A minibinder against a DinB-like domain protein

The surface this binder covers is largely helical: a stretch near the target's N-terminus, the loop that follows it, and a long run of helix near the C-terminus. It is mostly hydrophobic, with a few charged and polar groups. The target is a DinB-like domain-containing protein from Thermoactinomycetaceae, and the binder has 69 residues and three helices. None of these binders has been made or assayed, so structures and outcomes alike are computed.

Target sequence: MSTKSLVLSLLDFRFDNKAGFVPLVSALEGVRADEAAWQPHANSHSIWQIVNHIVFWNENILKNLQGNTTPVNIDNSATFGDPGDPTDETAWQATVERMKEVCTNIQLTLSDWDENRFDTPYDNSASSHKLVLAELAMHDAYHIGQILYIRKLYAARANH

Starting binder: YQLTKEEVVLLIFILNKLIQKETDLKKARMYLKLLDMVFDYYKKEDYDADKIFDKMPNIIAFFASKRMQ

Computed backbone of the complex, before any changes:
Amino acid sequence: MSTKSLVLSLLDFRFDNKAGFVPLVSALEGVRADEAAWQPHANSHSIWQIVNHIVFWNENILKNLQGNTTPVNIDNSATFGDPGDPTDETAWQATVERMKEVCTNIQLTLSDWDENRFDTPYDNSASSHKLVLAELAMHDAYHIGQILYIRKLYAARANH
Amino acid sequence: YQLTKEEVVLLIFILNKLIQKETDLKKARMYLKLLDMVFDYYKKEDYDADKIFDKMPNIIAFFASKRMQ
Repeated sequence: MSTKSLVLSLLDFRFDNKAGFVPLVSALEGVRADEAAWQPHANSHSIWQIVNHIVFWNENILKNLQGNTTPVNIDNSATFGDPGDPTDETAWQATVERMKEVCTNIQLTLSDWDENRFDTPYDNSASSHKLVLAELAMHDAYHIGQILYIRKLYAARANH
Repeated sequence: YQLTKEEVVLLIFILNKLIQKETDLKKARMYLKLLDMVFDYYKKEDYDADKIFDKMPNIIAFFASKRMQ
């Protein structure tokens, strides 16, 4: 199996491959704006904030893959944004569609790459593209676990 | 015993499945804490990218076989 095929498979496992354990599409299935905006505690992220964070880093990676290497100049905490408006289903669905769009565009972009390009430096760093892309997939898989847990807490709200 | 990078990747995906299926909130929270620890281990360990990709076919084959359950 080629390095290209391995990278694409790992990214697919976190996005929409149901043969994997839990991709983003499955983790967010059935989530509406009220659940997405809900914070388990005042100091906890909502699902919507976690998806904003995922979108931010995936879009940053996509821009780099397309030749735009502008440095990230904001704190990681700022990438989560506000918890979301629990009454704004249109804004929530737009966020979900933005997530699907960036994940799809990463795969489309990489599908056109030659095999040897995955071993080249990601920007001017010592990290290769294949390393950065694997870290992106693991970063998103980590946050899927947080999303799944928040969903359990939200469902338990009804059990008094 | 030191975990291999392949084992760390597999643990992240397994823990997500355990969180999804678990009905006891205390156990689900324990799985999330383990996920935090495993991801921190992944981030802190320098890994040879060539070696991790040498073992990824095993991870992919494992996940593909779960479709056949």

Each variant mutates the parent, meaning the best binder so far, and is compared with it. Only a variant that improves on the parent replaces it.

The first variant is V9F, with a predicted improvement in affinity over the parent. Val9, in binder helix 1, rests on target Met138, and Phe9 also reaches Ala137. The ring probably fills nonpolar space that valine leaves open. Binder Lys5 and Tyr42 also gain a salt bridge and a hydrogen bond, respectively, to target Glu135. V9F is carried forward.

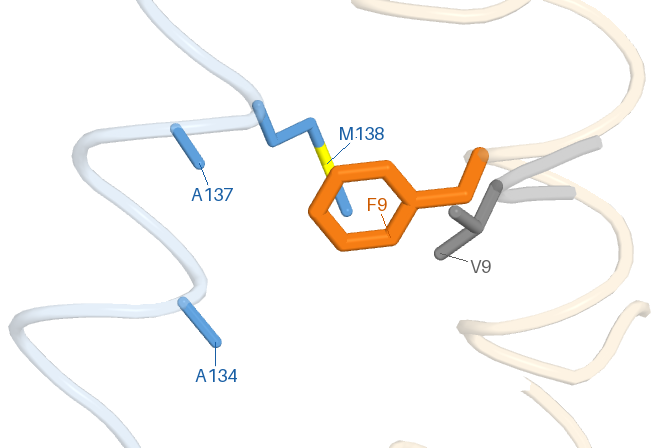
V9F, with the old side chain in gray, the new one in orange, and target Ala134, Ala137 and Met138 in blue. Each close-up shows one of several predicted models, with close polar atoms joined by dashes; the description keeps to bonds found in a majority of the models.

Consider I12L/I60W. Relative to the parent, predicted affinity is lowered. In binder helix 1, Ile12 lies against target Met138 and Ala141, whereas leucine keeps only Met138. In helix 3, Trp60 meets target Phe13 just as isoleucine does. The lost alanine contact may matter, but the two mutations cannot be separated.

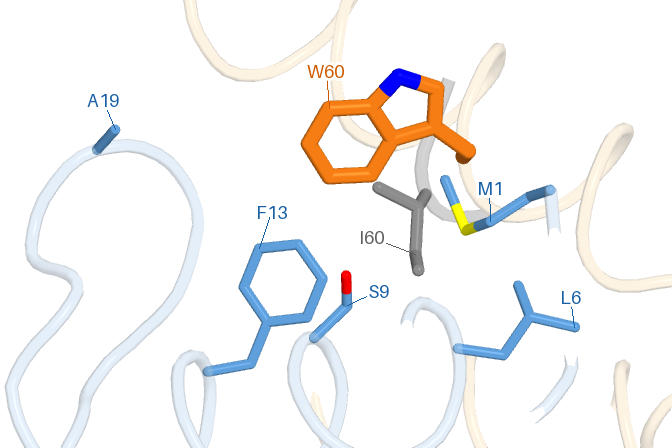
I60W near target Leu6, Ser9 and Phe13.

The computed effect of I12V/A64W on binding is about neutral. Binder Val12 keeps target Met138 and Ala141 and adds Tyr142, while Trp64 in helix 3 settles on target Ala19, which alanine only grazes. Binder Asn16, however, loses its hydrogen bond to the backbone of target Gly145. Gains and losses may cancel, and the parent stays.

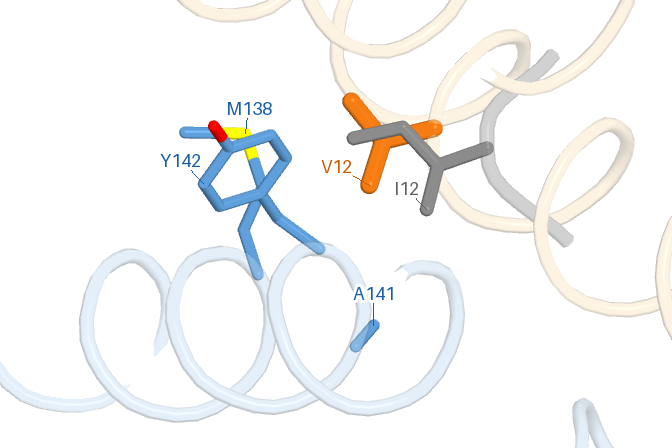
I12V beside target Met138, Ala141 and Tyr142.

If F39L/A49M is tested, it should come out far behind the parent. Phe39 in binder helix 2 lies against target His139 and Tyr142, and binder loop residue Ala49 against target Leu131. The variant cannot be placed on the target reliably, so its contacts are unknown. Losing the ring or crowding the loop could each be responsible.

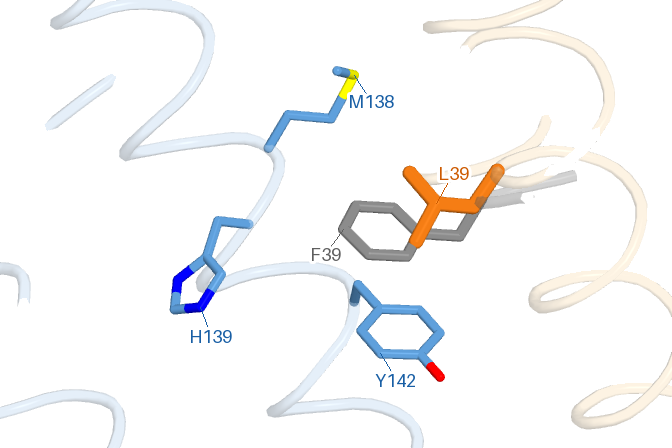
F39L with target Met138, His139 and Tyr142.

The K21V/P57A pair is predicted to compromise affinity severely. Lys21, at the end of binder helix 1, only brushes target Lys152, and valine has no consistent partner. Pro57 in helix 3 touches target Met1 and Leu6, while alanine keeps only Leu6. The binder's Lys5 salt bridge and its Phe9 contact with target Ala137 also go. Proline's rigidity may help position helix 3, though neither mutation is tried alone.

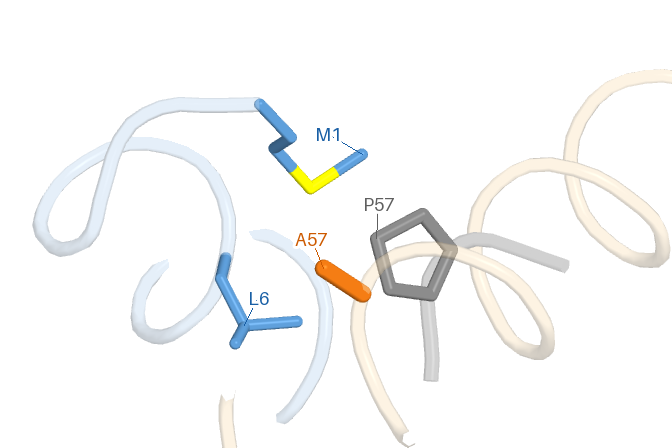
P57A next to target Met1 and Leu6.

In the model, the F53M change seems to hurt. Phe53, in the binder loop before helix 3, spans target Leu6, Val7, Lys130 and Ala134. Methionine retains just Leu6 and Lys130. A broad ring apparently bridges the two target helices better than a thin, flexible chain.

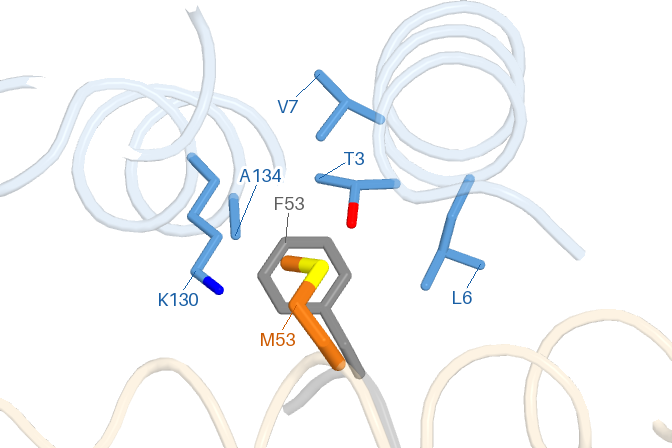
F53M among target Leu6, Val7, Lys130 and Ala134.

For L35A, the prediction is a decline in affinity from the parent. Leu35 in binder helix 2 covers target Tyr142 and Gly145, whereas alanine hardly reaches the tyrosine. Glycine has no side chain, so it probably leaves a hollow that the binder must fill. Binder Leu32 picks up Gly145, evidently without making good the loss.

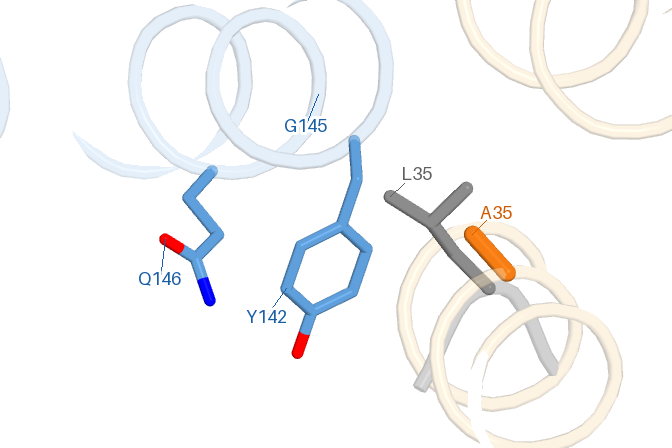
L35A facing target Tyr142, Gly145 and Gln146.

Take D36Y next. Modelled affinity falls far below the parent's. Asp36 in binder helix 2 hydrogen-bonds to target Tyr142, while Tyr36 merely leans on it, and the binder's Lys5 salt bridge disappears too. Carboxylates are good acceptors for a tyrosine hydroxyl, and added bulk appears to be a poor substitute.

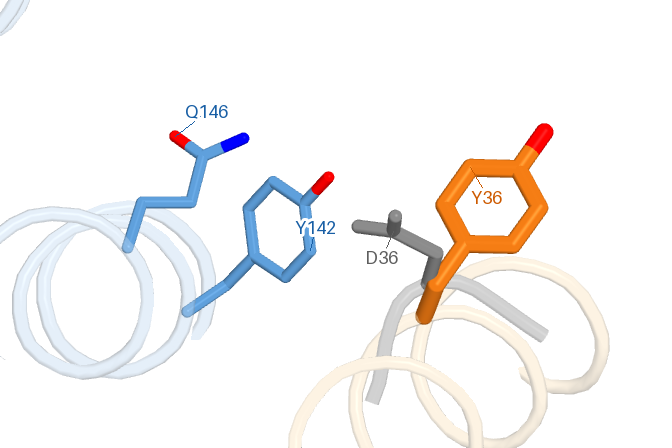
D36Y beside target Tyr142 and Gln146.

The predicted effect of I19L/D36T on binding is strongly detrimental. Leu19 in binder helix 1 keeps isoleucine's contacts with target Gly145, Leu148 and Tyr149 and the backbone hydrogen bond to Lys152, and now packs against that lysine as well. Binder Thr36 touches target Tyr142 without hydrogen-bonding to it. That loss echoes D36Y, although the leucine may share the blame.

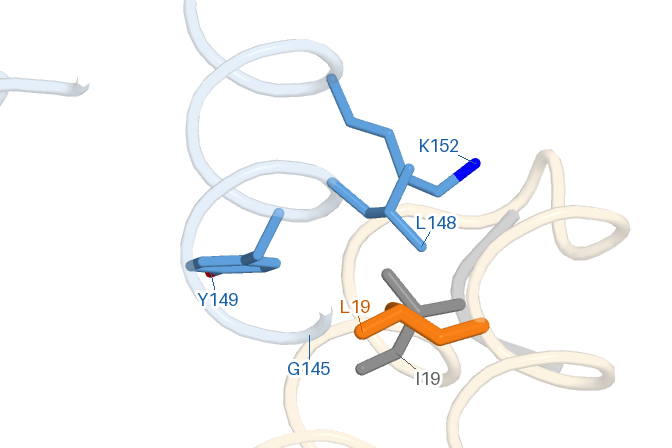
I19L against target Gly145, Leu148, Tyr149 and Lys152.

K17N/I60N is expected to finish behind the parent. Position 17 in binder helix 1 only skims the target loop around Gly20, as either lysine or asparagine. Ile60 rests on target Phe13, but Asn60 gives that up and just brushes Ser9. Binder Tyr42 also loses its hydrogen bond to target Glu135. A polar amide in place of nonpolar packing is a plausible, unisolated cause.

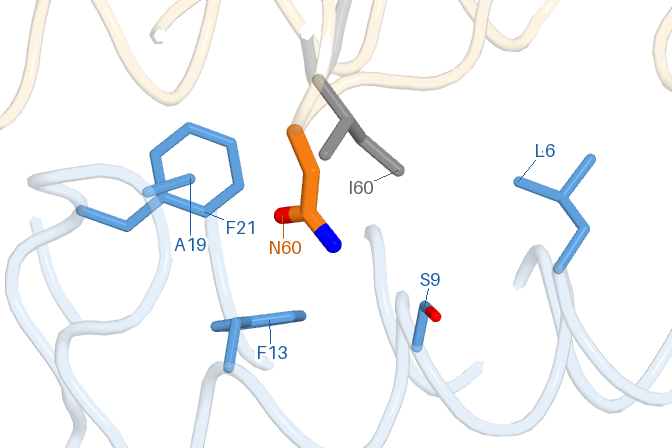
I60N near target Ser9, Phe13 and Phe21.

Together, D36Y/A64V sharply reduce computed affinity. Binder Val64 reaches target Phe13, which alanine does not, but Tyr36 again trades the hydrogen bond to target Tyr142 for simple packing. D36Y alone does similar damage, so the valine evidently cannot rescue it.

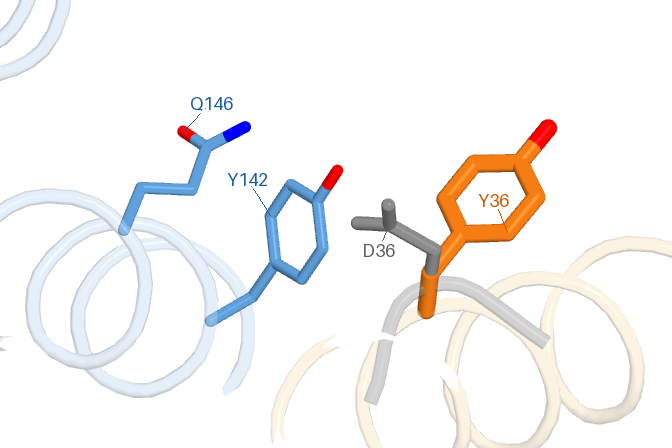
D36Y, from the D36Y/A64V variant, with target Tyr142 and Gln146.

The L32A/F39Y change seems to help predicted binding. Both sites lie in binder helix 2. Ala32 keeps leucine's contact with target Tyr149 but drops Gln146. Tyr39 retains phenylalanine's hold on target His139 and Tyr142 and adds Met138. Wider aromatic coverage may explain the gain, or the smaller residue may let the helix sit better. Both mutations join the parent.

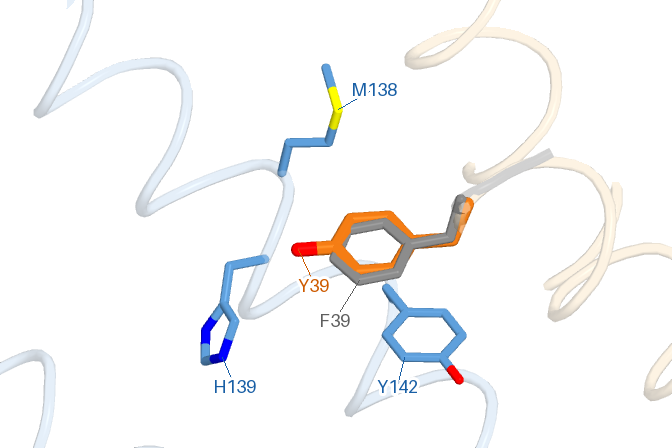
F39Y against target Met138, His139 and Tyr142.

With R29Y/Y42K, computed affinity declines from the parent. In binder helix 2, position 29 lies on target Tyr149 as either arginine or tyrosine. Lys42 replaces tyrosine's hydrogen bond to target Glu135 with a salt bridge and still touches Met138. The contacts do not clearly explain the decline, though an exposed salt bridge may be worth less than a well-seated ring.

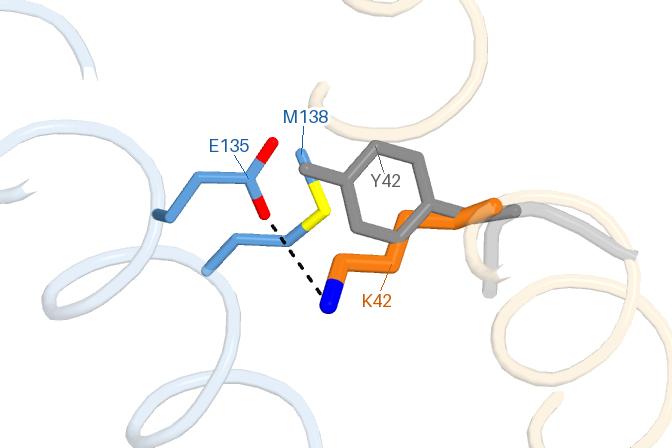
Y42K with target Glu135 and Met138.

Now consider Q20D/R29E. Predicted affinity is raised relative to the parent. Like glutamine, Asp20 in binder helix 1 touches target Val22 and Leu148 and hydrogen-bonds through its backbone to Lys152. Binder Glu29 stays on target Tyr149. Added negative charge may suit the neighborhood of Lys152, although neither residue forms a salt bridge. Elsewhere, binder Ile52 gains target Leu6 and Lys130 as Phe53 leaves Leu6 and Val7, and the Lys5 salt bridge is lost. The pair is kept.

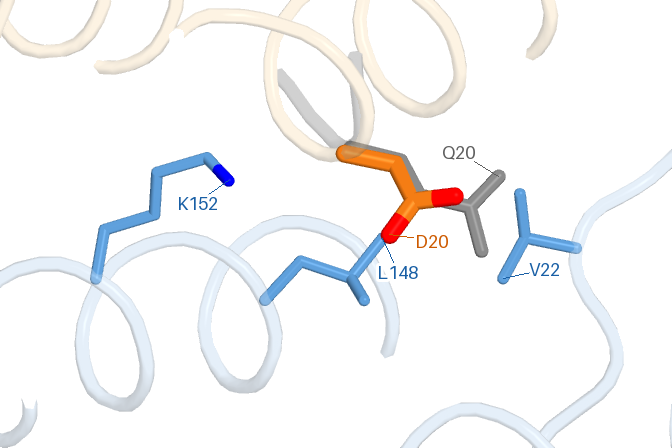
Q20D near target Val22, Leu148 and Lys152.

The modelled effect of V8I/I12V on binding is unfavorable. In binder helix 1, Val8 sits on target Met138, but the larger isoleucine scarcely touches it. Val12 keeps isoleucine's partners, Met138 and Ala141, while binder Phe9 loses Ala141. Since I12V appeared earlier in a neutral pair, V8I is a suspect, but the parent and the accompanying mutation both differ.

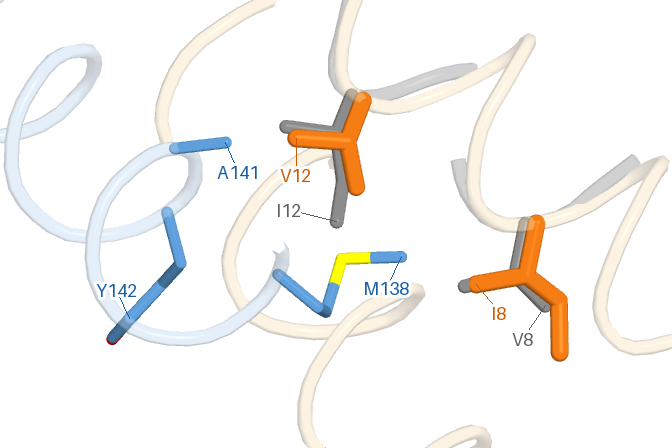
V8I/I12V beside target Met138, Ala141 and Tyr142.

If K5R is tested, it should come out about level with the parent. Lys5 in binder helix 1 now only grazes target Leu131 and Met138, and arginine adds an equally faint touch on Glu135. This marginal site seems to accept either cation, and the parent is unchanged.

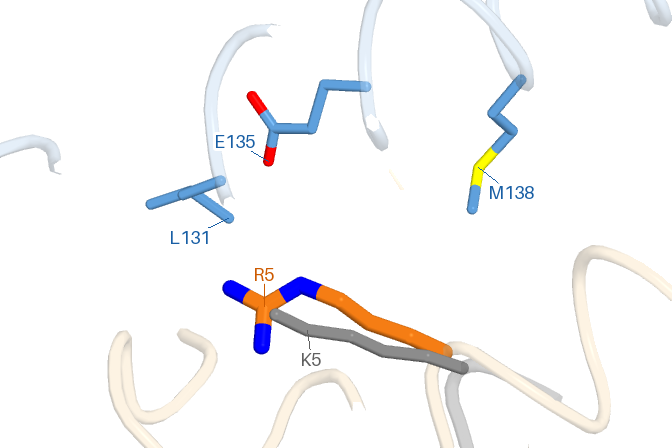
K5R near target Leu131, Glu135 and Met138.

The E22R mutation weakens predicted affinity. Glu22, in the loop after binder helix 1, makes a backbone hydrogen bond to target Lys152, while Arg22 loses it and makes only glancing contact. Placing a positive charge near the lysine may push the loop away.

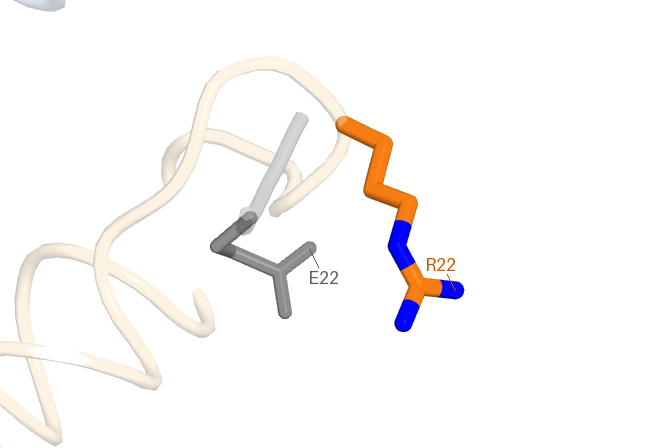
E22R, with the old binder laid onto the new pose and no target residue close enough to be drawn.

The F13L change appears to help computed binding. Phe13 in binder helix 1 lies on target Gly20 and Phe21, and leucine keeps only Phe21. Its neighbors gain, however: binder Asn16 packs against target Ile144 and hydrogen-bonds to the Gly145 backbone, and binder Lys17 reaches Gly20. The smaller side chain may let this part of the helix seat more closely. F13L is carried forward.

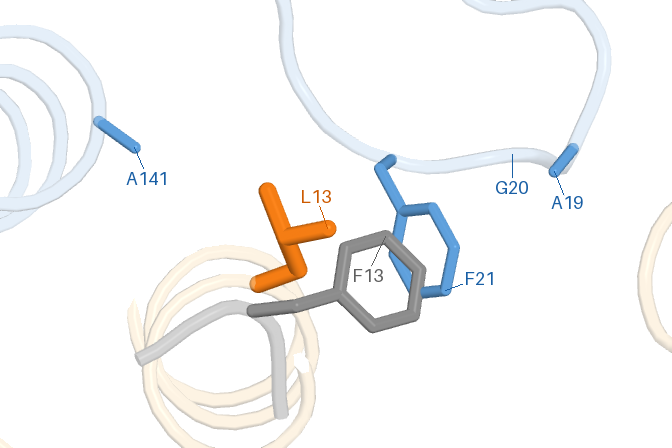
F13L among target Ala19, Gly20, Phe21 and Ala141.

For I19L alone, the prediction is a drop in affinity from the parent. Binder Ile19 rests on target Leu148 and Tyr149, and leucine adds Gly145 and a backbone hydrogen bond to Lys152. Yet binder Asn16 loses target Ile144, and Lys17 loses Gly20. Leucine's different branching may unsettle its neighbors, which would also fit the result for I19L/D36T.

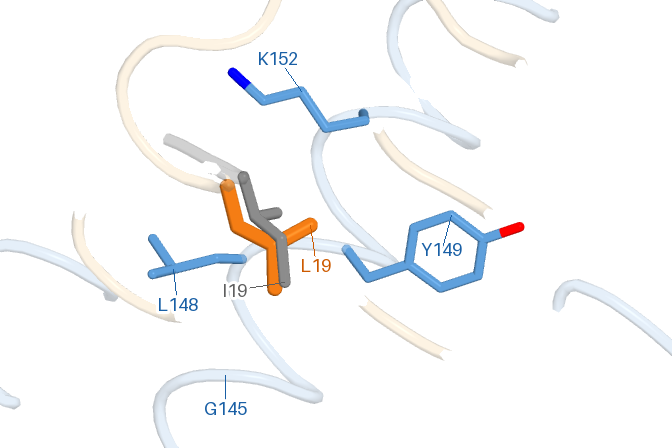
I19L, as a single mutation, with target Gly145, Leu148, Tyr149 and Lys152.

The best design overall carries V9F/F13L/Q20D/R29E/L32A/F39Y. It is predicted to bind far better than the starting binder, and its interface is modelled with confidence.

Final binder: YQLTKEEVFLLILILNKLIDKETDLKKAEMYAKLLDMVYDYYKKEDYDADKIFDKMPNIIAFFASKRMQ

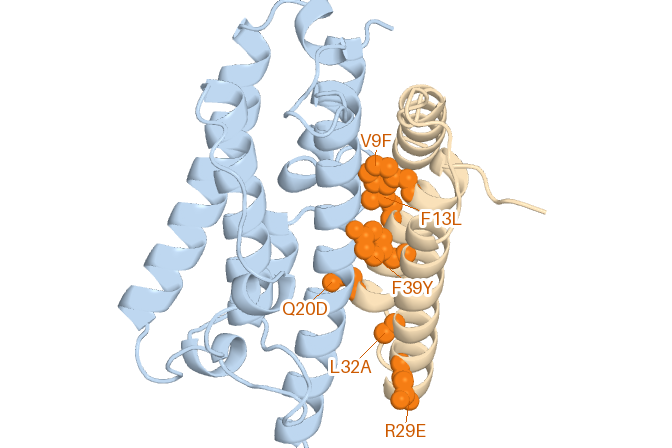
The whole final complex, with the target in pale blue, the binder in pale orange and the side chains that differ from the start as orange spheres.

On this target, the predictions favor nonpolar side chains shaped to each site. The binder does best with phenylalanine at 9 over target Ala137 and Met138, phenylalanine at 53 between the target helices, and leucine at 35 over target Tyr142 and Gly145. Leucine is preferred to phenylalanine at binder position 13, and isoleucine to leucine at 19. Evidence from paired mutations, which is less certain, supports Ile12, Pro57, Ile60, Tyr42, and Tyr39 together with Ala32 in the binder.

Among polar features, the predictions most strongly favor binder Asp36 as a hydrogen-bond partner for target Tyr142. Binder Asn16 anchors to the target backbone in the best model, though it is never varied. Around target Lys152 and Tyr149, the favored binder residues are acidic: Glu22, plus Asp20 and Glu29 as a pair. The predictions argue against replacing Asp36, putting positive charge at 22, shrinking Leu35 or removing the ring at 53, and against assuming that extra contacts mean tighter binding.